# Fitting an antibody Fv to a PTS sugar transporter subunit

The starting design is an antibody Fv that sits across a stretch of loops and a neighbouring helical patch on PTS sugar transporter subunit IIA from a Lentisphaerota bacterium. All structures and outcomes here are computed, not measured, so every binding call is a prediction from a modelled interface.

Target sequence: MNLKKSLTIETISLDLKGAAKDEILVEMVDLLMASGHIRDRDAVLRAIVEREKRMSTGMQNGIAIPHGKTDSVDCLVAALGIKRTGVDFGALDGLPSTIFVMTVSPDSRTGPYIQFLAAISRPLNDATIRTKILAATSREEVLQLLTS

Starting Fv: VH: EVQLQQSGPELVQPGASVKISCKTSGYTFTSLFMHWVKQSHGKSLEWIGGIRVRDGKTSYKQSFKDKATLTVDKSSSTAYMELNSLTSEDSAVYYCATWGGYYWGQGTLVTVSA VL: DILLTQSPAILSVSPGERVSFSCRASQSVEARFHWFQQRINGSPRLLIEYASVLQSGIPSRFSGSGSGTDFTLTINSVESEDIADYYCQQFHSLPLTFGSGTKLEIK

Here is the predicted structure of the unmutated complex.
């Protein structure tokens, strides 16, 4: 999976403003809108919120992976956001989430999401890379850390 | 404007208990991880424990497990720390702080008179 | 528990001088590491988050560097308002731990 097909500097934020889970989800959906690939913002937001209600996407090591499916997109679209102060996403390790990777994909296809998750998980499981992402000063730096 | 407002100073007798409050405003309380820190006069900061506000899950430094009890009241956006069986060694300033120390309360002085 | 060792205990400098504060961790904390300032009668105040990221509203004369086990806070031109105690903290693992502090004095 080439991450640059789905994640670009336009959909990366170094400093999310939301203080609560619902605010982060809204802000991340609005970040996804910068891709230009979303026809219906509210449909995307509903899909994300409904999926998150079934089971929280907070993972270990400060990572959360909110995601959803909707026919408002023709391809997988991704965004990455950083909240250094952390937000409770119900993470498995009981700690706040600080790096958020949101995806939305078409209803008819599961393969692209699984491939994206595999590709993004490799750099995000590396403690050195997570540290550099949290300290990054540009969106280009973040994208390079994820794709090198 | 996130603010953590702590209850006022306490003068207490040895063996008593004290309950310190930390009221939050300007932030969604249920998304917080609240931590408590002790600072004895002339000494460094010492982490006591933390509480995840959403579900009340706590963690404590081992030396404080039998000394401190952390709770929250979601309806009033207030975190609490209770210290029991007070001795003169418990005399200190106690702070509440959000995870990472981004916001701190003003501190609560506890003085245990001999 | 991760021990943080700060040195020196006291820094005594003249206004305008460059000063550096050292903190060593007993094991790697990556960059899950903060610097705090505490003025007399004040609460701790976050200066540098994640070892090197300057907190909003903190003067640019402050900077932080390091990762892993060796960390440095620098003031490139000390001002009288910088008189305070400075603490390092790790949040890599529980229990959270602080260094013993370095007191900055102006001659």
């Amino acid at each position: 999976m080439n991450l640059k097909k789905s994640l670009t500097i336009e959909t990366i934020s170094l400093d999310l403003k939301g203080a609560a889970k619902d605010e982060i989800l809204v802000e991340m959906v609005d970040l996804l809108m910068a891709s230009g690939h979303i026809r219906d913002r509210d449909a995307v937001l509903r899909a994300i919120v409904e999926r998150e209600k079934r089971m929280s996407t907070g993972m270990q090591n400060g990572i959360a992976i909110p995601h959803g499916k909707t026919d408002s997109v023709d391809c997988l679209v991704a965004a990455l956001g950083i909240k250094r102060t952390g937000v409770d996403f119900g993470a498995l390790d009981g700690l706040p989430s600080t790096i958020f990777v949101m995806t939305v994909s078409p209803d008819s296809r599961t393969g692209p999401y699984i491939q994206f998750l595999a590709a993004i998980s490799r750099p995000l499981n590396d403690a050195t890379i997570r540290t550099k992402i949290l300290a990054a000063t540009s969106r280009e730096e973040v994208l390079q850390l994820l794709t090198s | 404007e996130v603010q953590l407002q702590q209850s006022g100073p306490e003068l207490v007798q040895p063996g008593a208990s004290v309950k310190i409050s930390c009221k939050t405003s300007g932030y969604t309380f249920t998304s917080l991880f609240m931590h408590w820190v002790k600072q004895s006069h002339g000494k460094s900061l010492e982490w006591i424990g933390g509480i995840r506000v959403r579900d009340g899950k706590t963690s404590y430094k081992q030396s404080f497990k039998d000394k401190a009890t952390l709770t929250v009241d979601k309806s009033s956006s207030t975190a609490y720390m209770e210290l029991n069986s007070l001795t003169s060694e418990d005399s200190a300033v106690y702070y509440c702080a959000t995870w990472g120390g981004y916001y701190w309360g003003q501190g609560t002085l506890v003085t245990v008179s001999a | 528990d991760i021990l943080l060792t700060q040195s020196p205990a006291i820094l005594s400098v003249s206004p305008g001088e460059r000063v550096s504060f050292s903190c060593r961790a007993s094991q790697s904390v990556e960059a899950r590491f903060h610097w705090f300032q505490q003025r007399i009668n004040g609460s701790p105040r976050l200066l540098i988050e994640y070892a090197s990221v300057l907190q909003s509203g903190i003067p640019s004369r402050f900077s932080g560097s390091g990762s892993g086990t060796d960390f440095t806070l620098t003031i490139n031109s000390v001002e009288s308002e910088d008189i305070a105690d400075y603490y390092c903290q790790q949040f890599h693992s529980l229990p959270l731990t602080f260094g013993s502090g370095t007191k900055l004095e102006i001659k």

Numbering runs sequentially along each chain, with no antibody scheme. Binder residues are marked heavy or light.

The heavy chain mostly covers the loops. Heavy Y27 and S31 meet target A19 and A20, while heavy F33, R52 and R54 gather around target D88, with R54 making a salt bridge. Heavy W99 lies against target T85 and P96. Heavy Y102 and light Y50 both hydrogen-bond to the backbone of target R84, and light E30, A31, Y50 and V53 reach the helical patch from target A127 to A135.

Each variant is built on the best design so far, the incumbent, and compared with it.

## The heavy-chain aromatics and the light-chain rim

The binding call for heavy F33→Y with heavy Y102→P is a predicted loss. In the incumbent, heavy F33 rests on target D88 and P96, and heavy Y102 touches target T85 while bonding to the R84 backbone. The variant has no reliable pose. An added hydroxyl may crowd the first site, or proline may distort CDR-H3, but the two effects cannot be separated. The starting design stays.

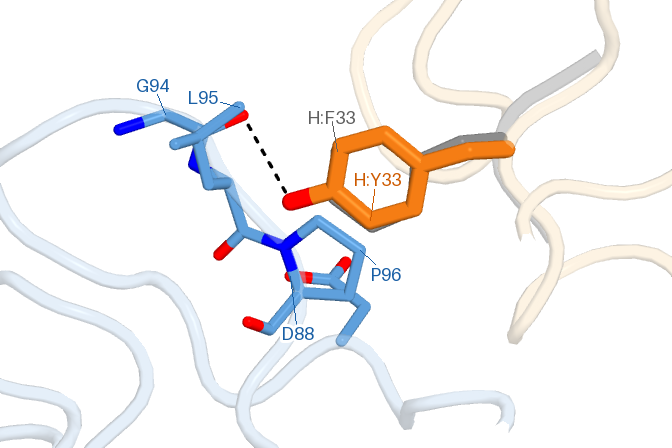
Heavy F33→Y beside target D88, G94, L95 and P96, with the old side chain gray, the new one orange and target residues blue. The close-ups each come from a single predicted structure, whose polar contacts are dashed; the text goes by what most predictions agree on, which may be fewer bonds.

Computed against the incumbent, light R32→Y with light A51→G comes out positive for binding. Light R32 only grazes target N61, and the tyrosine grazes both N61 and L134. Light position 51 makes no steady contact either way. A neutral ring may suit this partly hydrophobic edge better than a charge, though such faint contacts explain little. Both replacements carry forward.

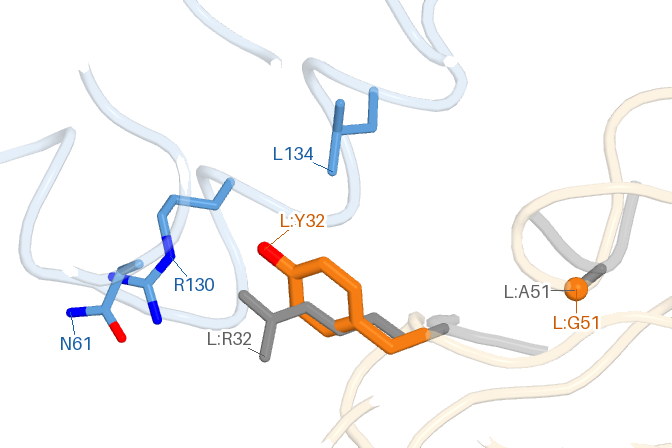
Light R32→Y and A51→G, with target N61, R130 and L134.

With heavy Y27→H and F33→W in place, predicted binding is far weaker than the incumbent's. Heavy Y27 had rested on target A19, and heavy F33 on target D88, G94, L95 and P96. No dependable pose emerges. That snug site may lack room for an indole, although the histidine could also be responsible. Neither is kept.

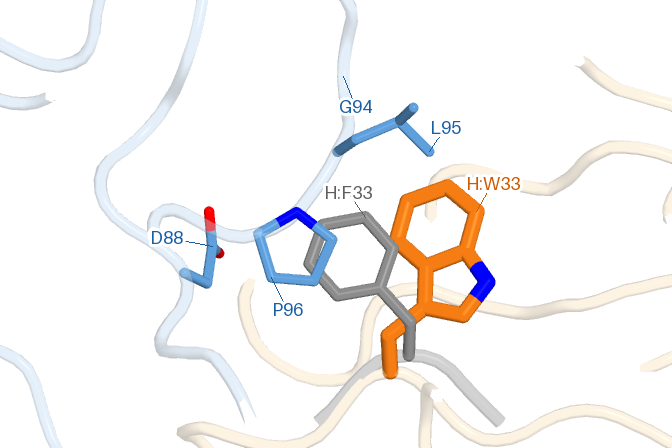
Heavy F33→W among target D88, G94, L95 and P96.

My read on the prediction for light P95→S: probably a gain in affinity. Neither residue steadily touches the target, but the neighbouring light L94 now settles against target L95. Removing proline's constraint plausibly lets CDR-L3 bring the two leucines together. This variant becomes the incumbent.

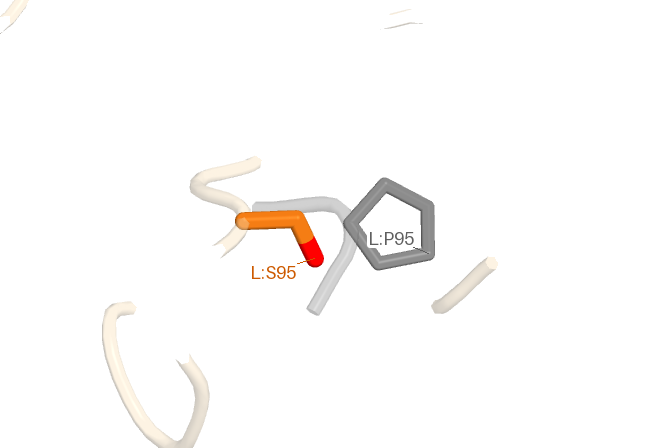
Light P95→S, with no target residue near enough to draw.

## Around target R84, L95 and the helical patch

Here's what light Y32→L with light Y50→R does in the model: it lowers affinity sharply. Light Y32 had only brushed target N61, G62 and T98, whereas light Y50 lay against target R84 and L134 and bonded to the R84 backbone. The variant cannot be placed with confidence. Swapping that ring for a positive charge beside an arginine is a likely problem, but the leucine may contribute. The incumbent holds.

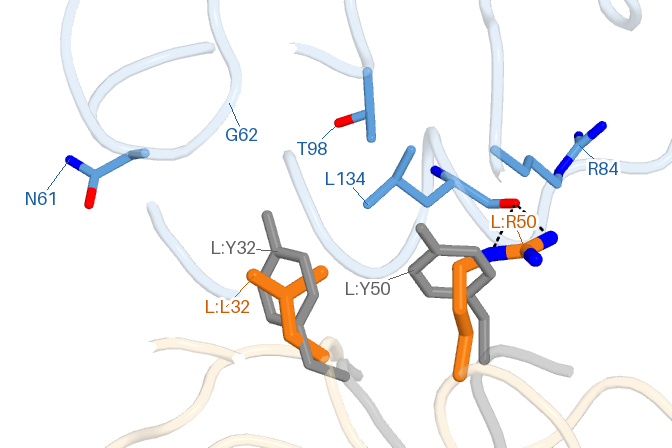
Light Y50→R and Y32→L, with target N61, G62, R84, T98 and L134.

For heavy Y27→V, heavy R52→G and light L94→T together, the call is a large predicted loss. The original residues meet target A19, D88 and L95 respectively, and heavy R52 also bonds to the target G94 backbone in this incumbent. Every replacement shrinks a contacting side chain, and no trustworthy pose remains to show which matters most. All are dropped.

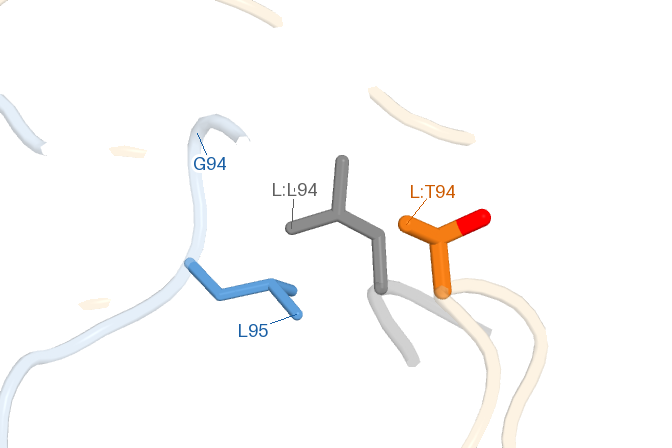
Light L94→T near target G94 and L95, with the variant laid onto the earlier design's pose.

Heavy Y102→H computes as roughly flat for binding. Histidine keeps the contact with target T85 but gives up both the packing against target R84 and the bond to its backbone. That suggests the bond is dispensable here, at least while a ring still covers T85. The incumbent keeps its tyrosine.

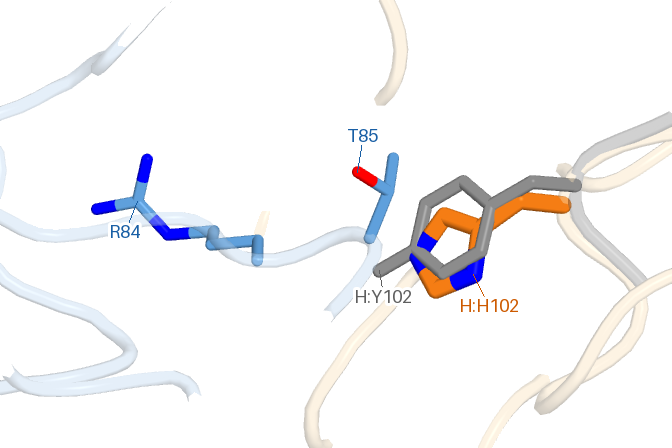
Heavy Y102→H beside target R84 and T85.

With heavy F33→R, light Y32→L and light Y50→F, modelled binding falls far below the incumbent's, and the pose is unresolved. Arginine puts a flexible, charged group where heavy F33 met target D88, L95 and P96. Phenylalanine at light 50 keeps the ring but has no hydroxyl to offer the target R84 backbone. Light Y32→L appears in both poor variants that alter light Y50, so the tyrosine at 50 cannot take all the credit. None is retained.

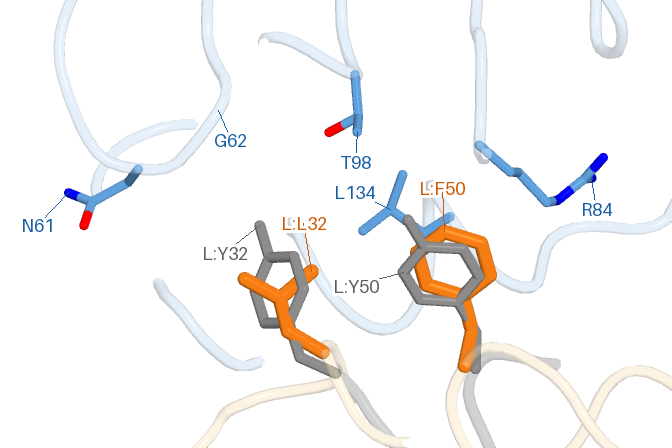
Light Y50→F and Y32→L, with target N61, G62, R84, T98 and L134.

Light V53→T probably costs affinity, going by the prediction. Valine sits against target A135, while threonine hardly reaches it. The two are nearly the same shape, so the likely cause is trading a methyl for a hydroxyl against a nonpolar spot. Valine stays.

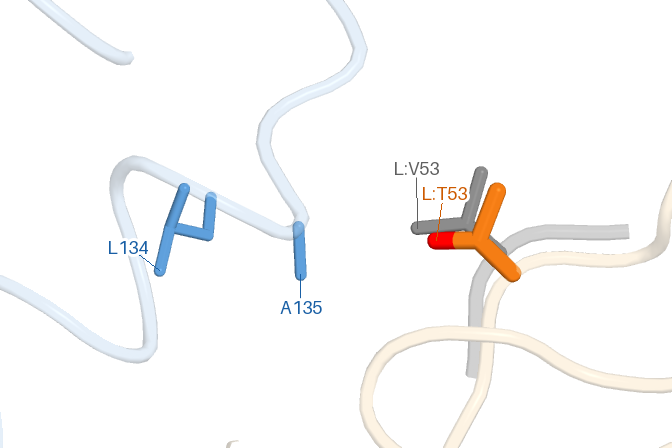
Light V53→T beside target L134 and A135.

## The heavy-chain loops at target A19 and D88

Together, heavy T28→S and S31→G raise predicted affinity. Heavy position 28 shifts from target A20 to A19. Glycine at heavy 31 gives up serine's contact with A20 but keeps the backbone-to-backbone hydrogen bond that the incumbent makes with target D88. Heavy Y27 also gains a hydrogen bond to target K83. Smaller side chains may let CDR-H1 seat more comfortably, and the pair carries forward.

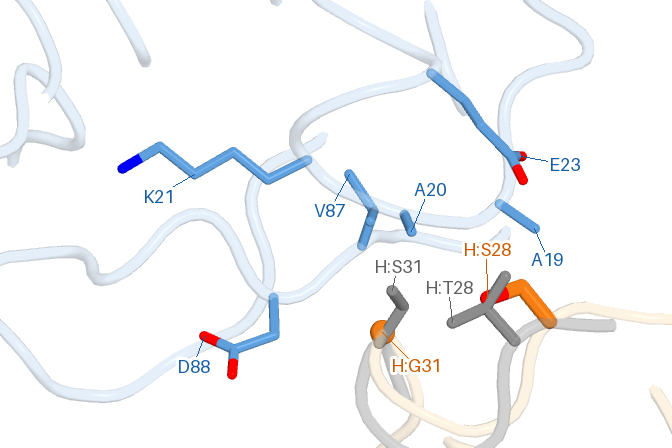
Heavy S31→G and T28→S, with target A19, A20, K21, E23, V87 and D88.

The computed call for heavy R52→E is a large loss. Arginine had lain against target D88, and with glutamate no convincing pose is found. Because this replacement stands alone, it shows that the position itself is sensitive. Charge repulsion from D88 is a reasonable inference, perhaps compounded by losing arginine's reach. Arginine remains.

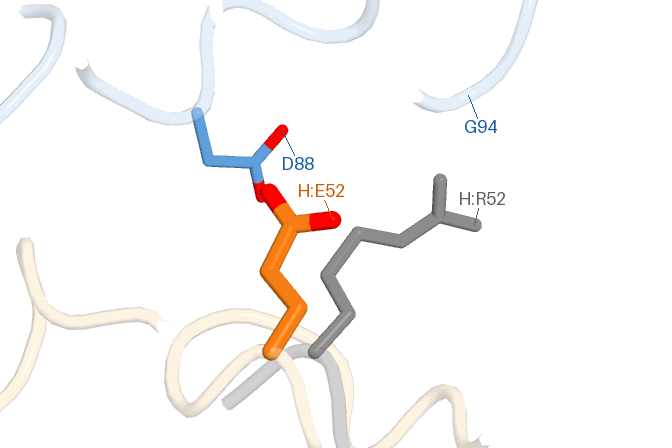
Heavy R52→E near target D88 and G94, with the variant laid onto the earlier design's pose.

Computed against the incumbent, heavy L32→Y with heavy W99→G is strongly negative for binding. Heavy L32 has no steady target contact, but heavy W99 spreads over target T85, G86, P96 and T98. The variant's placement is uncertain. Removing the indole probably hollows out the middle of the interface, though tyrosine could also disturb CDR-H1. Both are discarded.

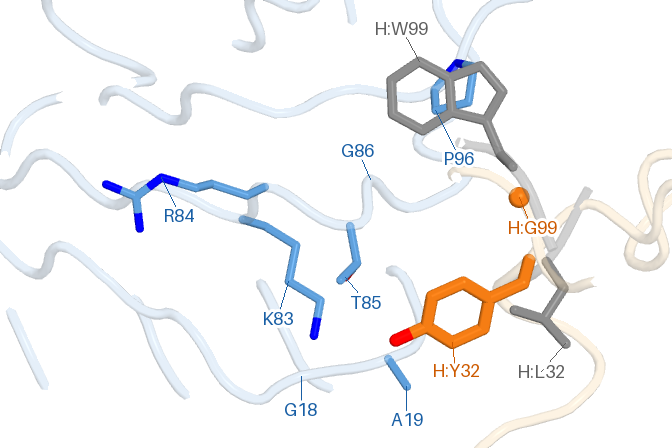
Heavy W99→G and L32→Y near target A19, R84, T85, G86 and P96, with the variant laid onto the earlier design's pose.

With heavy G31→S, light H92→Y and light L94→F in place, predicted binding is weaker. Serine regains target A20, but the backbone bond to target D88 disappears, as does heavy S28's contact with target A19. The new light-chain rings meet target L95 much as their predecessors did. This fits a preference for glycine at heavy 31 without proving it, since serine managed that backbone bond in an earlier incumbent. The variant is set aside.

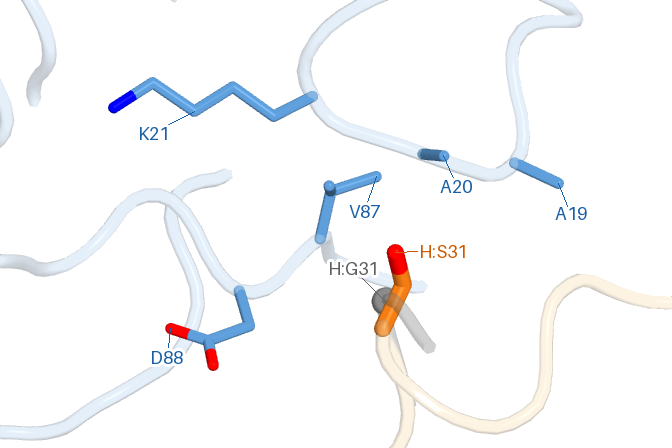
Heavy G31→S, with target A19, A20, K21, V87 and D88.

My read on heavy S28→N, heavy T30→M and light Q55→A: probably higher affinity, as modelled. Asparagine spans target A19 and A20 and hydrogen-bonds to target E23, where serine met only A19. Heavy M30 merely skims target D88, and light position 55 stays out of steady contact. Elsewhere, heavy Y27 gains a bond to target T85, while light E49 leaves target R84. The asparagine offers the most visible explanation, but it is not tested alone. All three join the incumbent.

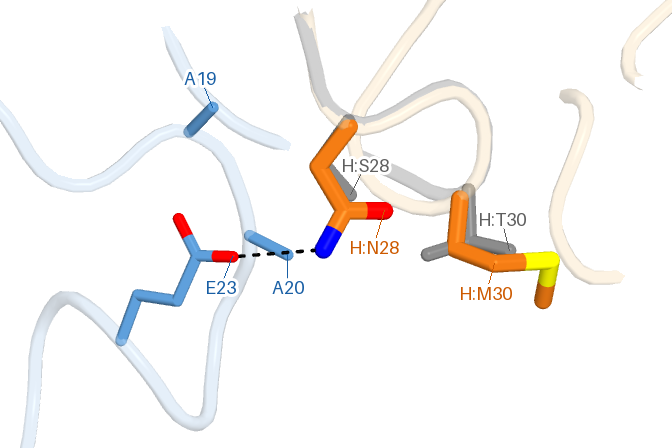
Heavy S28→N and T30→M, with target A19, A20 and E23.

In the prediction, heavy R52→N with heavy R54→V lowers affinity steeply. Both arginines had pressed against target D88, with heavy R54 supplying the salt bridge. Now the Fv takes a different pose, in which heavy N52 has no steady partner and heavy V54 rests on target M59. The arginines seem to help fix where the binder sits, and they stay.

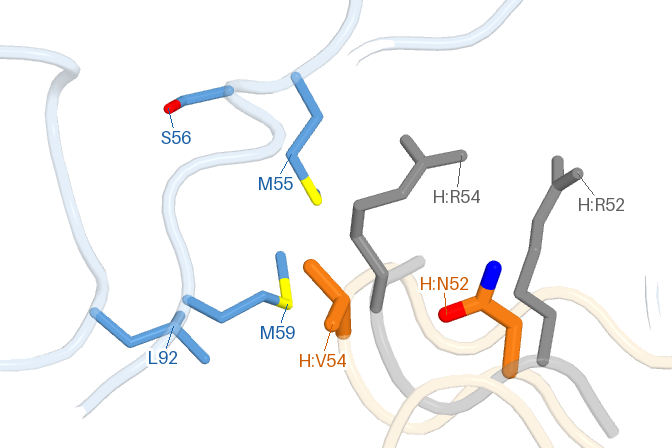
Heavy R54→V and R52→N, with target M55, S56, M59 and L92, and the old binder laid onto the new pose.

## What this target asks of a binder

The best design differs from the start by heavy T28→N, T30→M and S31→G, and light R32→Y, A51→G, Q55→A and P95→S. It is predicted to bind far better, with a confidently modelled interface. In that model, light Y32 bonds to the target N61 backbone and light E30 forms a salt bridge with target R130.

Final Fv: VH: EVQLQQSGPELVQPGASVKISCKTSGYNFMGLFMHWVKQSHGKSLEWIGGIRVRDGKTSYKQSFKDKATLTVDKSSSTAYMELNSLTSEDSAVYYCATWGGYYWGQGTLVTVSA VL: DILLTQSPAILSVSPGERVSFSCRASQSVEAYFHWFQQRINGSPRLLIEYGSVLASGIPSRFSGSGSGTDFTLTINSVESEDIADYYCQQFHSLSLTFGSGTKLEIK

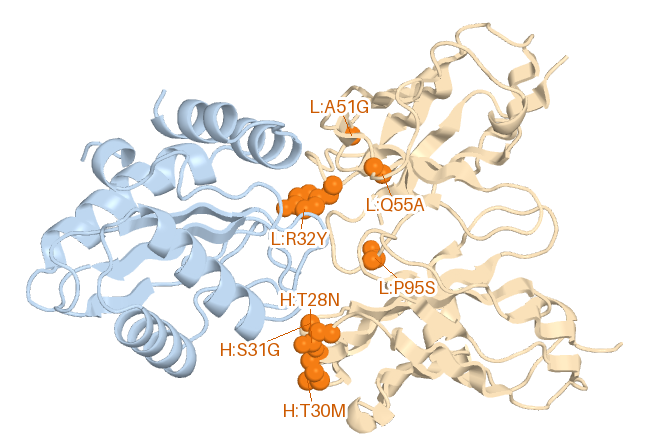
The final complex, with the target pale blue, the binder pale orange and side chains that differ from the start as orange spheres.

The predictions favor arginines at heavy 52 and 54 facing target D88, with heavy F33 and W99 covering the loop from target T85 to T98. They favor keeping light Y50 between target R84 and L134, and light Y32 near target N61. Nonpolar spots suit nonpolar partners: light V53 for target A135, and light L94 for target L95, helped by serine in place of proline at light 95. In CDR-H1, the favored combination is heavy Y27, a small polar heavy N28 reaching target E23, and glycine at heavy 31. Heavy 102 accepts tyrosine or histidine.

The clearest things to avoid, each computed alone, are an acid at heavy 52 and a hydroxyl at light 53. Combined replacements also warn, less specifically, against changing heavy F33, stripping heavy W99, altering the two light-chain tyrosines together or putting proline at heavy 102.